# Mutating a minibinder against a DUF2383 domain-containing protein

The starting design was a helical minibinder of 93 residues, set against a DUF2383 domain-containing protein from Paracoccaceae.

Target sequence: MPLRRALVALLIEFETSLEEMENMQARSPTPLLYSVLVRRRRAAMTLRSRLSRKDRPRRRSQFSGPSGVQHLLAREAELLRLFDVALAESRVEPELAPLLRSLRAEVEQARITLRQISA

Starting design: MSPIEQLERYLEQLRNLKAPQLARLVVRLLAAFREESGLSPEELAAALKRFLRRRGMSREDYRALRRFVRQEPELARDLFRAVDEVYRESRAA

Here is the predicted structure of the unmutated complex.
Amino acid sequence: MPLRRALVALLIEFETSLEEMENMQARSPTPLLYSVLVRRRRAAMTLRSRLSRKDRPRRRSQFSGPSGVQHLLAREAELLRLFDVALAESRVEPELAPLLRSLRAEVEQARITLRQISA
Amino acid sequence: MSPIEQLERYLEQLRNLKAPQLARLVVRLLAAFREESGLSPEELAAALKRFLRRRGMSREDYRALRRFVRQEPELARDLFRAVDEVYRESRAA
């Protein structure tokens, strides 16, 4: 199932990004990352609620590359790519596309904010 | 530390941002505190007014704040009123 596989990959990356944001905010609390984090928590709950429990395998999340905000920005770019793959596959379930577009828009807004932290 | 004190501390960290960034991030921060701490729209509006009075608010800040407040419909009435109130005060001197 290409759509199901795309959504599972998206959820894994989404929750990995959330965990990394949580860890960064805990070490160095900032208003900018806090505002991203709160929205990301809600978005993750929304995406998870649209997937059945059987579609949510939790595998170990692998980390490599730089740390800090640049790493978060790299994950946001990967999330946008995964959203685009899921949207391309969503024609089989057209009611899912508005949700995916909305969540993708939240990731774009997070990227804008994270770039301000890195500037 | 109380949620309102934490909000005030975070707002102070944003004070030097330019108008479009300031407005966007302040409104998103207020929405985040509404969601996570349960502060009322009235409490959020009061914190916003105190911040804007301390920082000052240009015409560019005012226009940007009104634009971004529309994106938070649950808070919009209280935040519009707060922003308009402070702006009127700054012009009435």

All structures were predicted, and each mutation's effect was inferred from the computed interface rather than measured.

The binder sat on the target mainly through its first two helices. From helix 1, Tyr10, Gln13 and Leu14 gathered around target Pro31. From helix 2, Leu29 also met that proline, while Ala32, Phe33 and Glu36 lay against target Tyr34. Near the start of helix 2, binder Arg24 hydrogen-bonded to target Gln109 and Thr113. Binder Glu35, Glu36 and Glu72 formed salt bridges with target Arg42, Arg41 and Arg39, respectively.

Each round was built on, and compared with, the best design so far, called the working design.

## 1. Arg28 to Lys

Changing Arg28 to Lys ranked lower, so the starting design stayed. This helix 2 arginine had rested against target Arg39 and Gln109, despite sharing a positive charge with the former. Lysine only grazed target Ser35, Gln109 and Thr113, and binder Arg24 traded its hydrogen bond to the backbone of target Gln109 for one to target Gln116. Lysine may have given up useful packing while keeping an unhelpful charge.

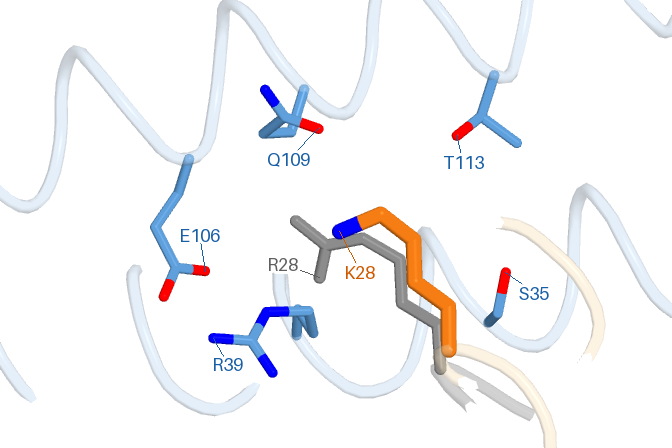
Arg28 to Lys, with the old side chain in gray, the new one in orange, and target residues including Arg39, Gln109 and Thr113 in blue. Each close-up shows one of several predicted models, with close polar atoms joined by dashes; the text counts only contacts that most of the models share.

## 2. Ala19 to Gly, Leu25 to Asn, Arg28 to Gln

Together, Ala19 to Gly, Leu25 to Asn and Arg28 to Gln ranked higher and became the working design. Loop position 19 had no stable target contact either way. In helix 2, Asn25 kept leucine's contact with target Leu32, let go of target Thr113 and hydrogen-bonded to target Gln116. Gln28 touched the target only lightly, but removed the positive charge beside target Arg39.

Nearby, binder Arg24 exchanged its hydrogen bonds to target Gln109 for one to target Gln116, against which binder Gln21 no longer packed. Charge relief and the new polar pairing were both plausible contributors, but no mutation was tested alone.

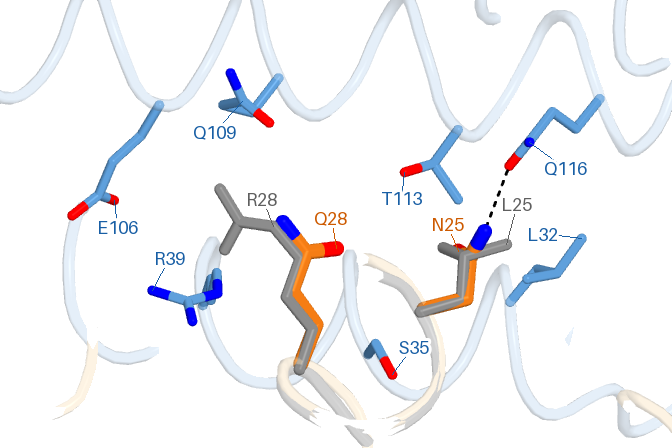
Arg28 to Gln and Leu25 to Asn, near target Leu32, Arg39, Thr113 and Gln116.

## 3. Glu36 to Asp

Shortening Glu36 to Asp was expected to help, and the mutation was kept. Aspartate preserved the salt bridge to target Arg41 and the packing against target Tyr34 and Val38, while adding a hydrogen bond to that tyrosine. Binder Leu29 also came into contact with the ring. With one methylene fewer, the carboxylate seemed better placed to serve both polar partners.

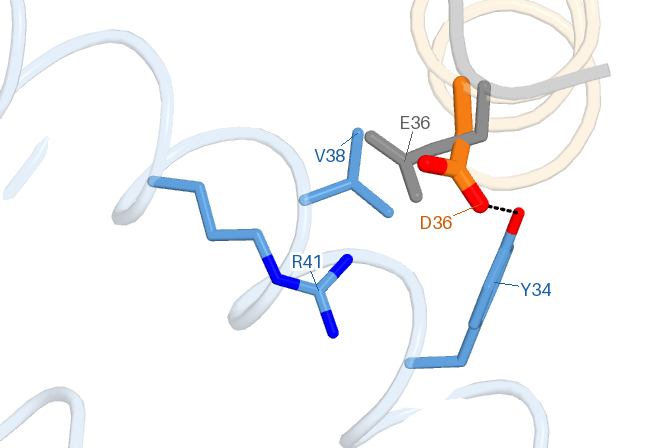
Glu36 to Asp, with target Tyr34, Val38 and Arg41.

## 4. Glu72 to Asp

The ranking hardly moved with Glu72 to Asp, which was not adopted. Glutamate had reached from a binder loop to pair with target Arg39, whereas aspartate made no lasting contact. The salt bridge apparently contributed little, as is common for ion pairs exposed to water.

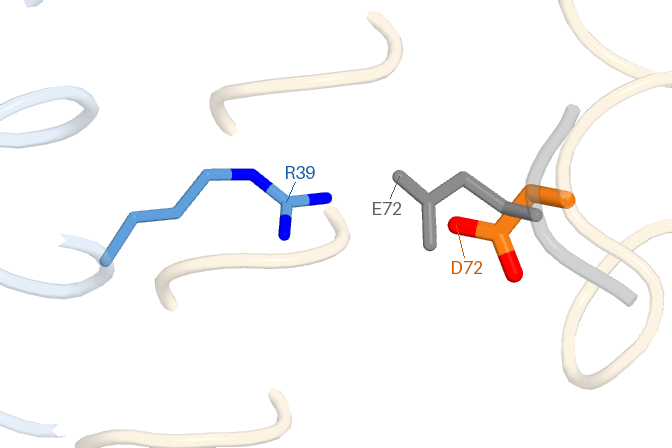
Glu72 to Asp, with target Arg39.

## 5. Ala32 to Gln

Ala32 to Gln ranked far lower and was discarded. Alanine's methyl group had nestled among target Tyr34, Ser35 and Val38. The variant could not be placed reliably on the target, so its contacts were unknown. Most likely, helix 2 lay too close to the target here to accommodate a long polar side chain.

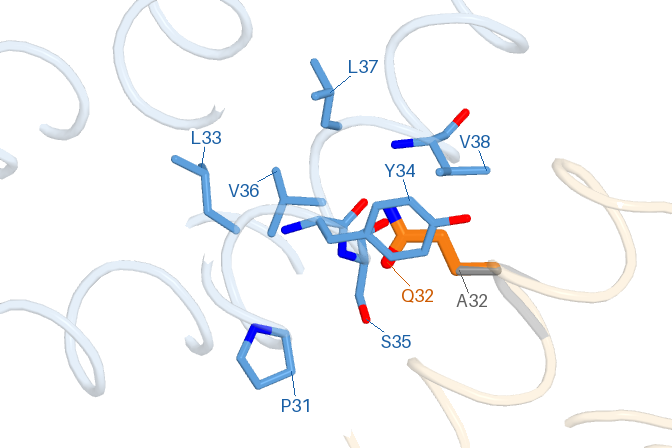
Ala32 to Gln, overlaid on the earlier pose beside target Tyr34, Ser35 and Val38.

## 6. Leu14 to Val, Arg24 to Glu, Glu35 to Lys

The combination of Leu14 to Val, Arg24 to Glu and Glu35 to Lys was expected to hurt badly and was dropped. Leu14 had covered target Pro31 and Leu32, Arg24 had engaged target Ile112 and Thr113, and Glu35 had lain against target Val38 while pairing with target Arg42.

No dependable arrangement of the complex emerged. A shorter hydrophobic side chain and two charge reversals, one putting lysine near a target arginine, offered several explanations that this round could not separate.

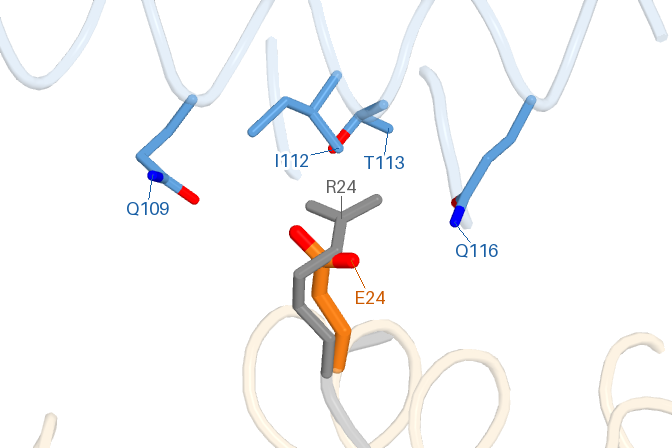
Arg24 to Glu, overlaid on the earlier pose with target Gln109, Ile112, Thr113 and Gln116.

## 7. Leu29 to His

Mutating Leu29 to His sent the design far down the ranking, and leucine was retained. From helix 2, it had pressed against the rings of target Pro31 and Tyr34. With histidine, the binder's placement was uncertain. A flat, polar imidazole was probably a poor substitute for leucine in this hydrophobic spot.

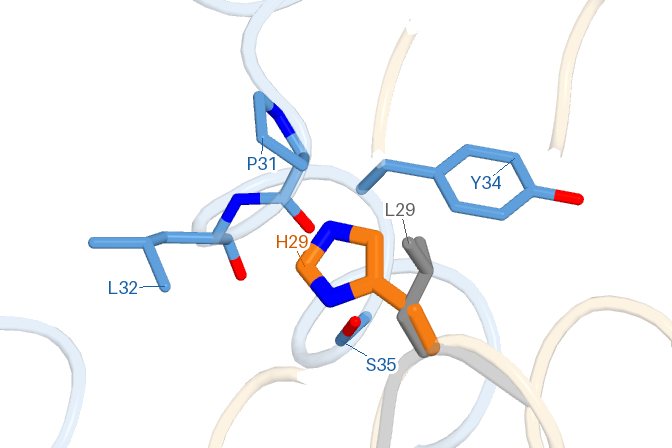
Leu29 to His, overlaid on the earlier pose with target Pro31, Leu32, Tyr34 and Ser35.

## 8. Tyr10 to Leu

A much lower ranking followed Tyr10 to Leu, so tyrosine stayed. Leucine still met target Thr30, Pro31 and Tyr34 and added target Pro29, but could not make the hydrogen bond to target Gln25. Binder Gln13 gained a hydrogen bond to the backbone of target Pro29, while binder Arg24 lost touch with target Ile112. The new contacts apparently could not make up for losing tyrosine's broad ring, its hydroxyl, or both.

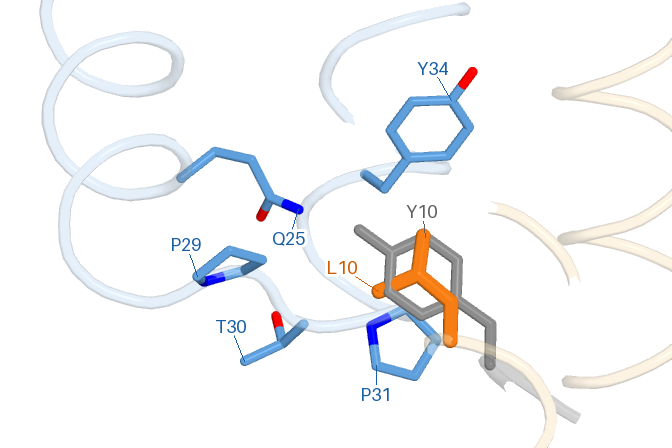
Tyr10 to Leu, with target Gln25, Pro29, Thr30, Pro31 and Tyr34.

## 9. Ser37 to Thr

Ser37 to Thr ranked about level with the working design and was not kept. Both residues merely brushed target Tyr34 from helix 2, which suggested that the extra methyl group had little to gain or disturb.

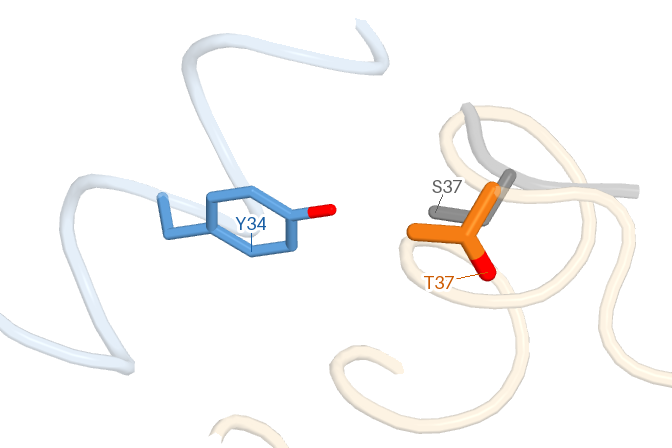
Ser37 to Thr, beside target Tyr34.

## 10. Leu29 to Tyr

Enlarging Leu29 to Tyr was expected to hurt, and the working design stood. Tyrosine kept the contacts with target Pro31 and Tyr34, reached target Thr30 and hydrogen-bonded to target Gln25. However, the binder shifted, and its Tyr10 lost target Gln25, Thr30 and Pro31 while picking up target Pro29. The new ring seemed to gain its partners at the expense of Tyr10.

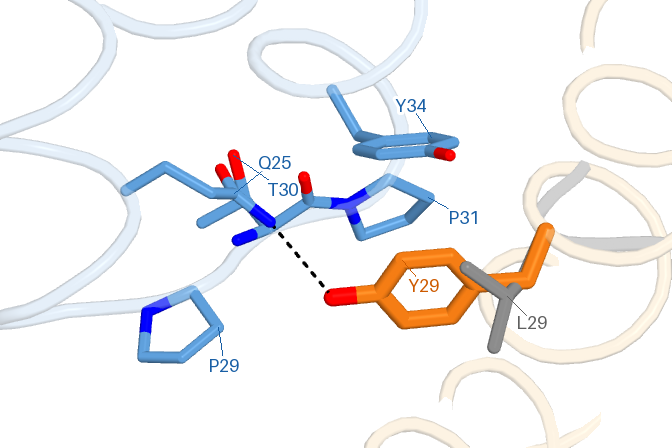
Leu29 to Tyr, with the old binder overlaid on the new pose near target Gln25, Thr30, Pro31 and Tyr34.

## 11. Phe33 to Asn

Phe33 to Asn ranked lower and was set aside. Both side chains lay against target Tyr34, so the contacts alone did not explain the drop. A small amide may simply have covered the tyrosine less well than a phenyl ring.

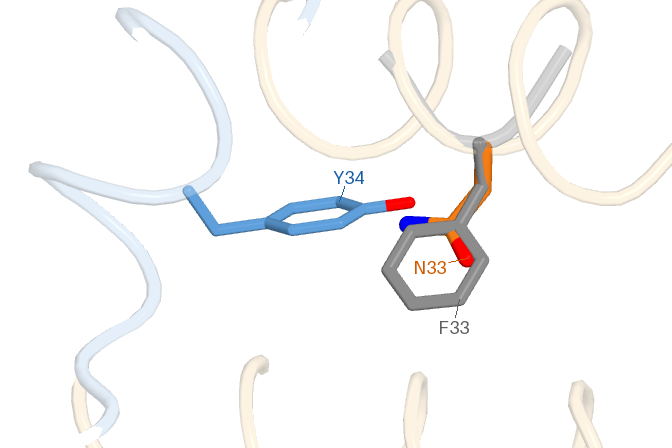
Phe33 to Asn, against target Tyr34.

## 12. Tyr10 to Trp, Gln28 to Asn, Gln71 to Glu

Combining Tyr10 to Trp, Gln28 to Asn and Gln71 to Glu left the ranking essentially unchanged, and none was carried forward. Tryptophan lost the hydrogen bond to target Gln25 but spread over target Pro29, Thr30, Pro31 and Tyr34. Asn28 lacked the hydrogen bond that Gln28 by now made to target Thr113. Position 71, in helix 4, had no consistent contact in either form.

Tryptophan touched the same target residues as leucine had in round 8. This hinted that a large aromatic surface mattered more than the hydroxyl, although the accompanying mutations could have masked a cost.

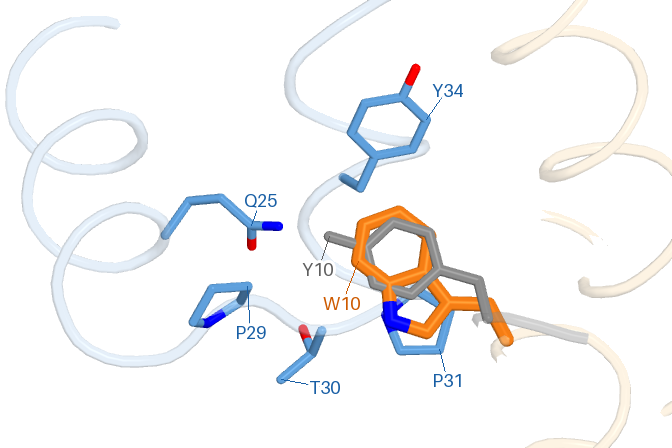
Tyr10 to Trp, with target Gln25, Pro29, Thr30, Pro31 and Tyr34.

## 13. Tyr10 to Thr, Gln21 to Leu, Ser37 to Ile

The variant carrying Tyr10 to Thr, Gln21 to Leu and Ser37 to Ile ranked far lower and was rejected. The prediction did not settle on a trustworthy complex. Gln21 and Ser37 had only skimmed target Gln116 and Tyr34, respectively, whereas Tyr10 had been closely engaged. Given round 8, loss of the ring was the likeliest cause, though it was not isolated here.

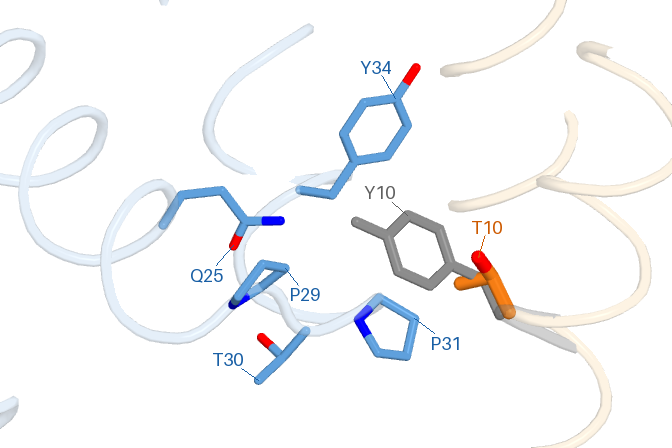
Tyr10 to Thr, overlaid on the earlier pose near target Gln25, Thr30, Pro31 and Tyr34.

## 14. Leu14 to Val

On its own, Leu14 to Val was expected to hurt severely, so leucine remained. Valine still touched target Pro31 but no longer reached target Leu32, and binder Leu29 lost its contact with target Tyr34. Leucine's extra length appeared to hold this hydrophobic cluster together. This mutation could have sufficed for the drop in round 6, leaving the effect of the charge reversals unresolved.

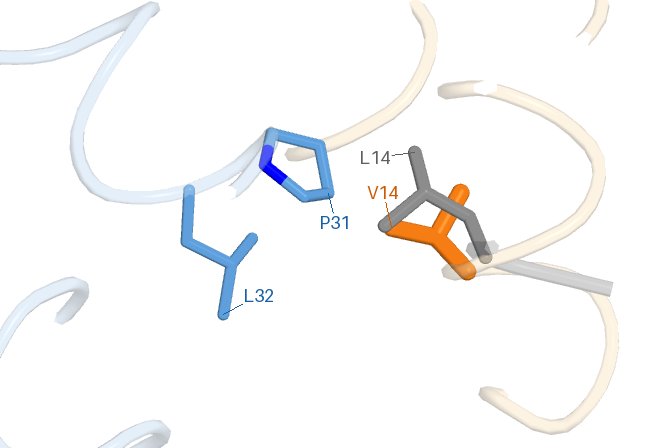
Leu14 to Val, with target Pro31 and Leu32.

## 15. Gln13 to His

With Gln13 to His, the design ranked much lower, and glutamine was kept. Either residue rested on target Pro31 from helix 1, so the contacts offered no explanation for such a large effect.

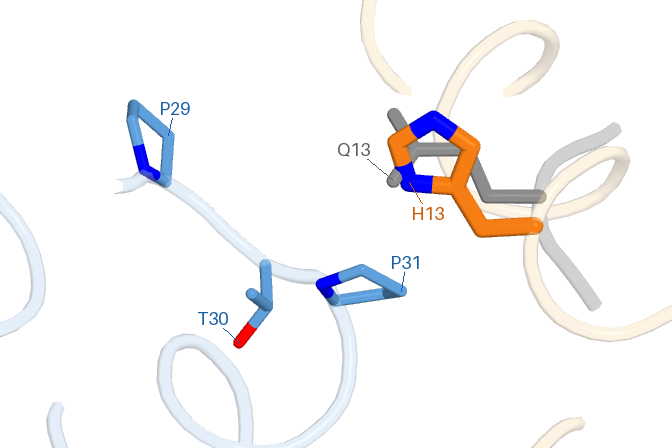
Gln13 to His, with target Pro29, Thr30 and Pro31.

## 16. Leu29 to Pro

Leu29 to Pro ranked far below the working design and was abandoned. Leucine had bridged target Pro31 and Tyr34, and the variant had no well-defined position on the target. Proline lacks the backbone hydrogen that a helix uses for bonding, so it probably distorted helix 2 as well as removing leucine's packing.

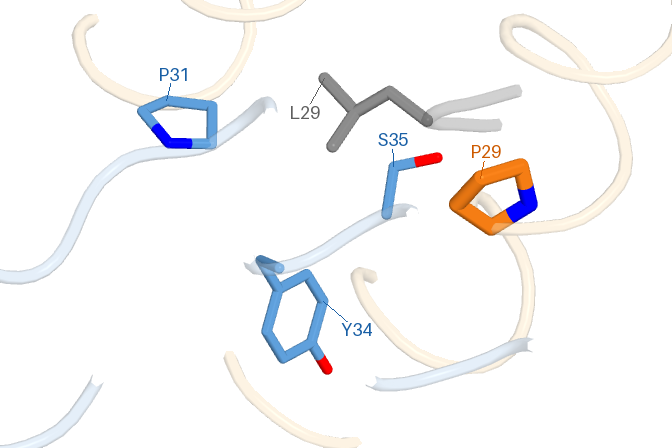
Leu29 to Pro, overlaid on the earlier pose with target Pro31, Tyr34 and Ser35.

## 17. Leu17 to Phe

Leu17 to Phe ranked higher and entered the working design. From the loop between the first two helices, leucine had made no persistent target contact. Phenylalanine reached target Leu32 and Gln116, and binder Arg24 regained its hydrogen bond to the backbone of target Gln109. The larger ring seemed to fill available space and extend the packing around target Leu32.

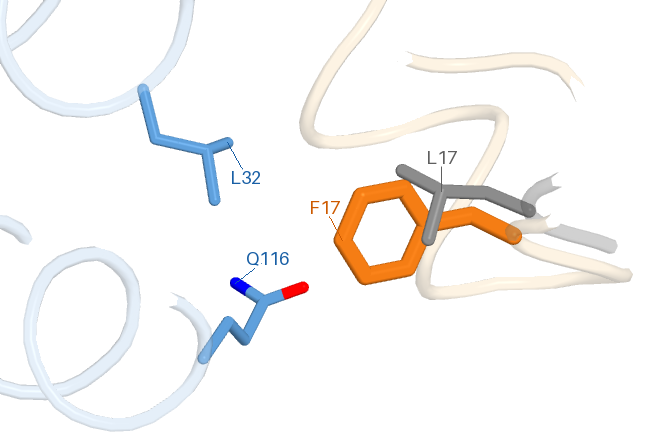
Leu17 to Phe, with target Leu32 and Gln116.

## 18. Gln21 to Arg, Ala31 to Val, Glu35 to Met

Gln21 to Arg, Ala31 to Val and Glu35 to Met were together expected to make little difference and were not adopted. Positions 21 and 31 remained in glancing contact with target Gln116 and Arg39, respectively. Methionine gave up the salt bridge to target Arg42 but lay along target Val38, Arg39 and Arg42. Packing against the arginines' hydrocarbon stems may have offset the lost ion pair.

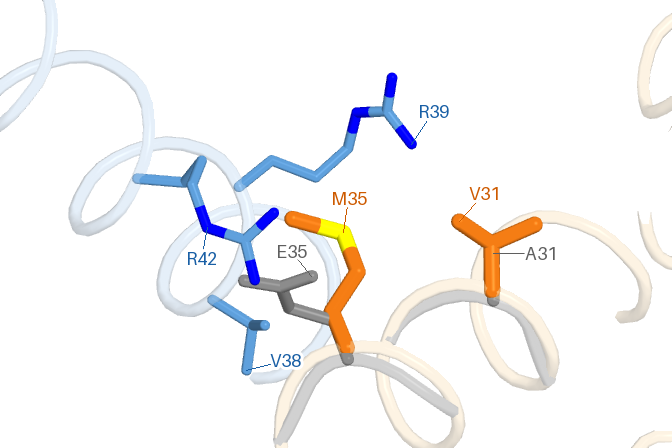
Glu35 to Met and Ala31 to Val, with target Val38, Arg39 and Arg42.

## The final design

The best design came from round 17 and ranked far higher than the start, with a confidently predicted interface. It carried Leu17 to Phe, Ala19 to Gly, Leu25 to Asn, Arg28 to Gln and Glu36 to Asp.

Final sequence: MSPIEQLERYLEQLRNFKGPQLARNVVQLLAAFREDSGLSPEELAAALKRFLRRRGMSREDYRALRRFVRQEPELARDLFRAVDEVYRESRAA

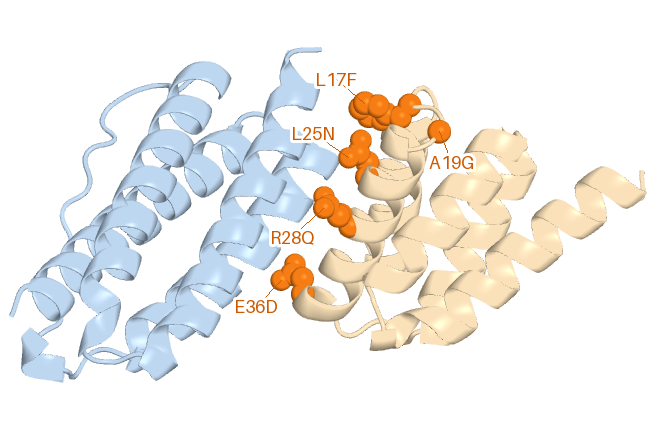
The final complex, with the target in pale blue, the binder in pale orange and the side chains that differ from the start as orange spheres.

## What this target wants from a binder

The predictions favored close packing around target Pro31, Leu32 and Tyr34. On the binder, that meant a large aromatic residue at position 10, leucines at 14 and 29, a small side chain at 32, and phenylalanines at 17 and 33. Glutamine was strongly preferred to histidine at 13, for unclear reasons.

Around this core, they favored binder Asp36, pairing with target Tyr34 and Arg41. Neutral amides at binder positions 25 and 28 were favored as a set with Gly19, and in the final model they joined binder Arg24 in hydrogen bonding to the target stretch bearing Gln109, Thr113 and Gln116. The salt bridge from binder Glu72 appeared dispensable, as perhaps did that from Glu35.

The predictions argued against shrinking binder positions 10, 14 or 33, putting a long side chain at 32 or lysine at 28, and replacing Leu29 with a polar ring or proline.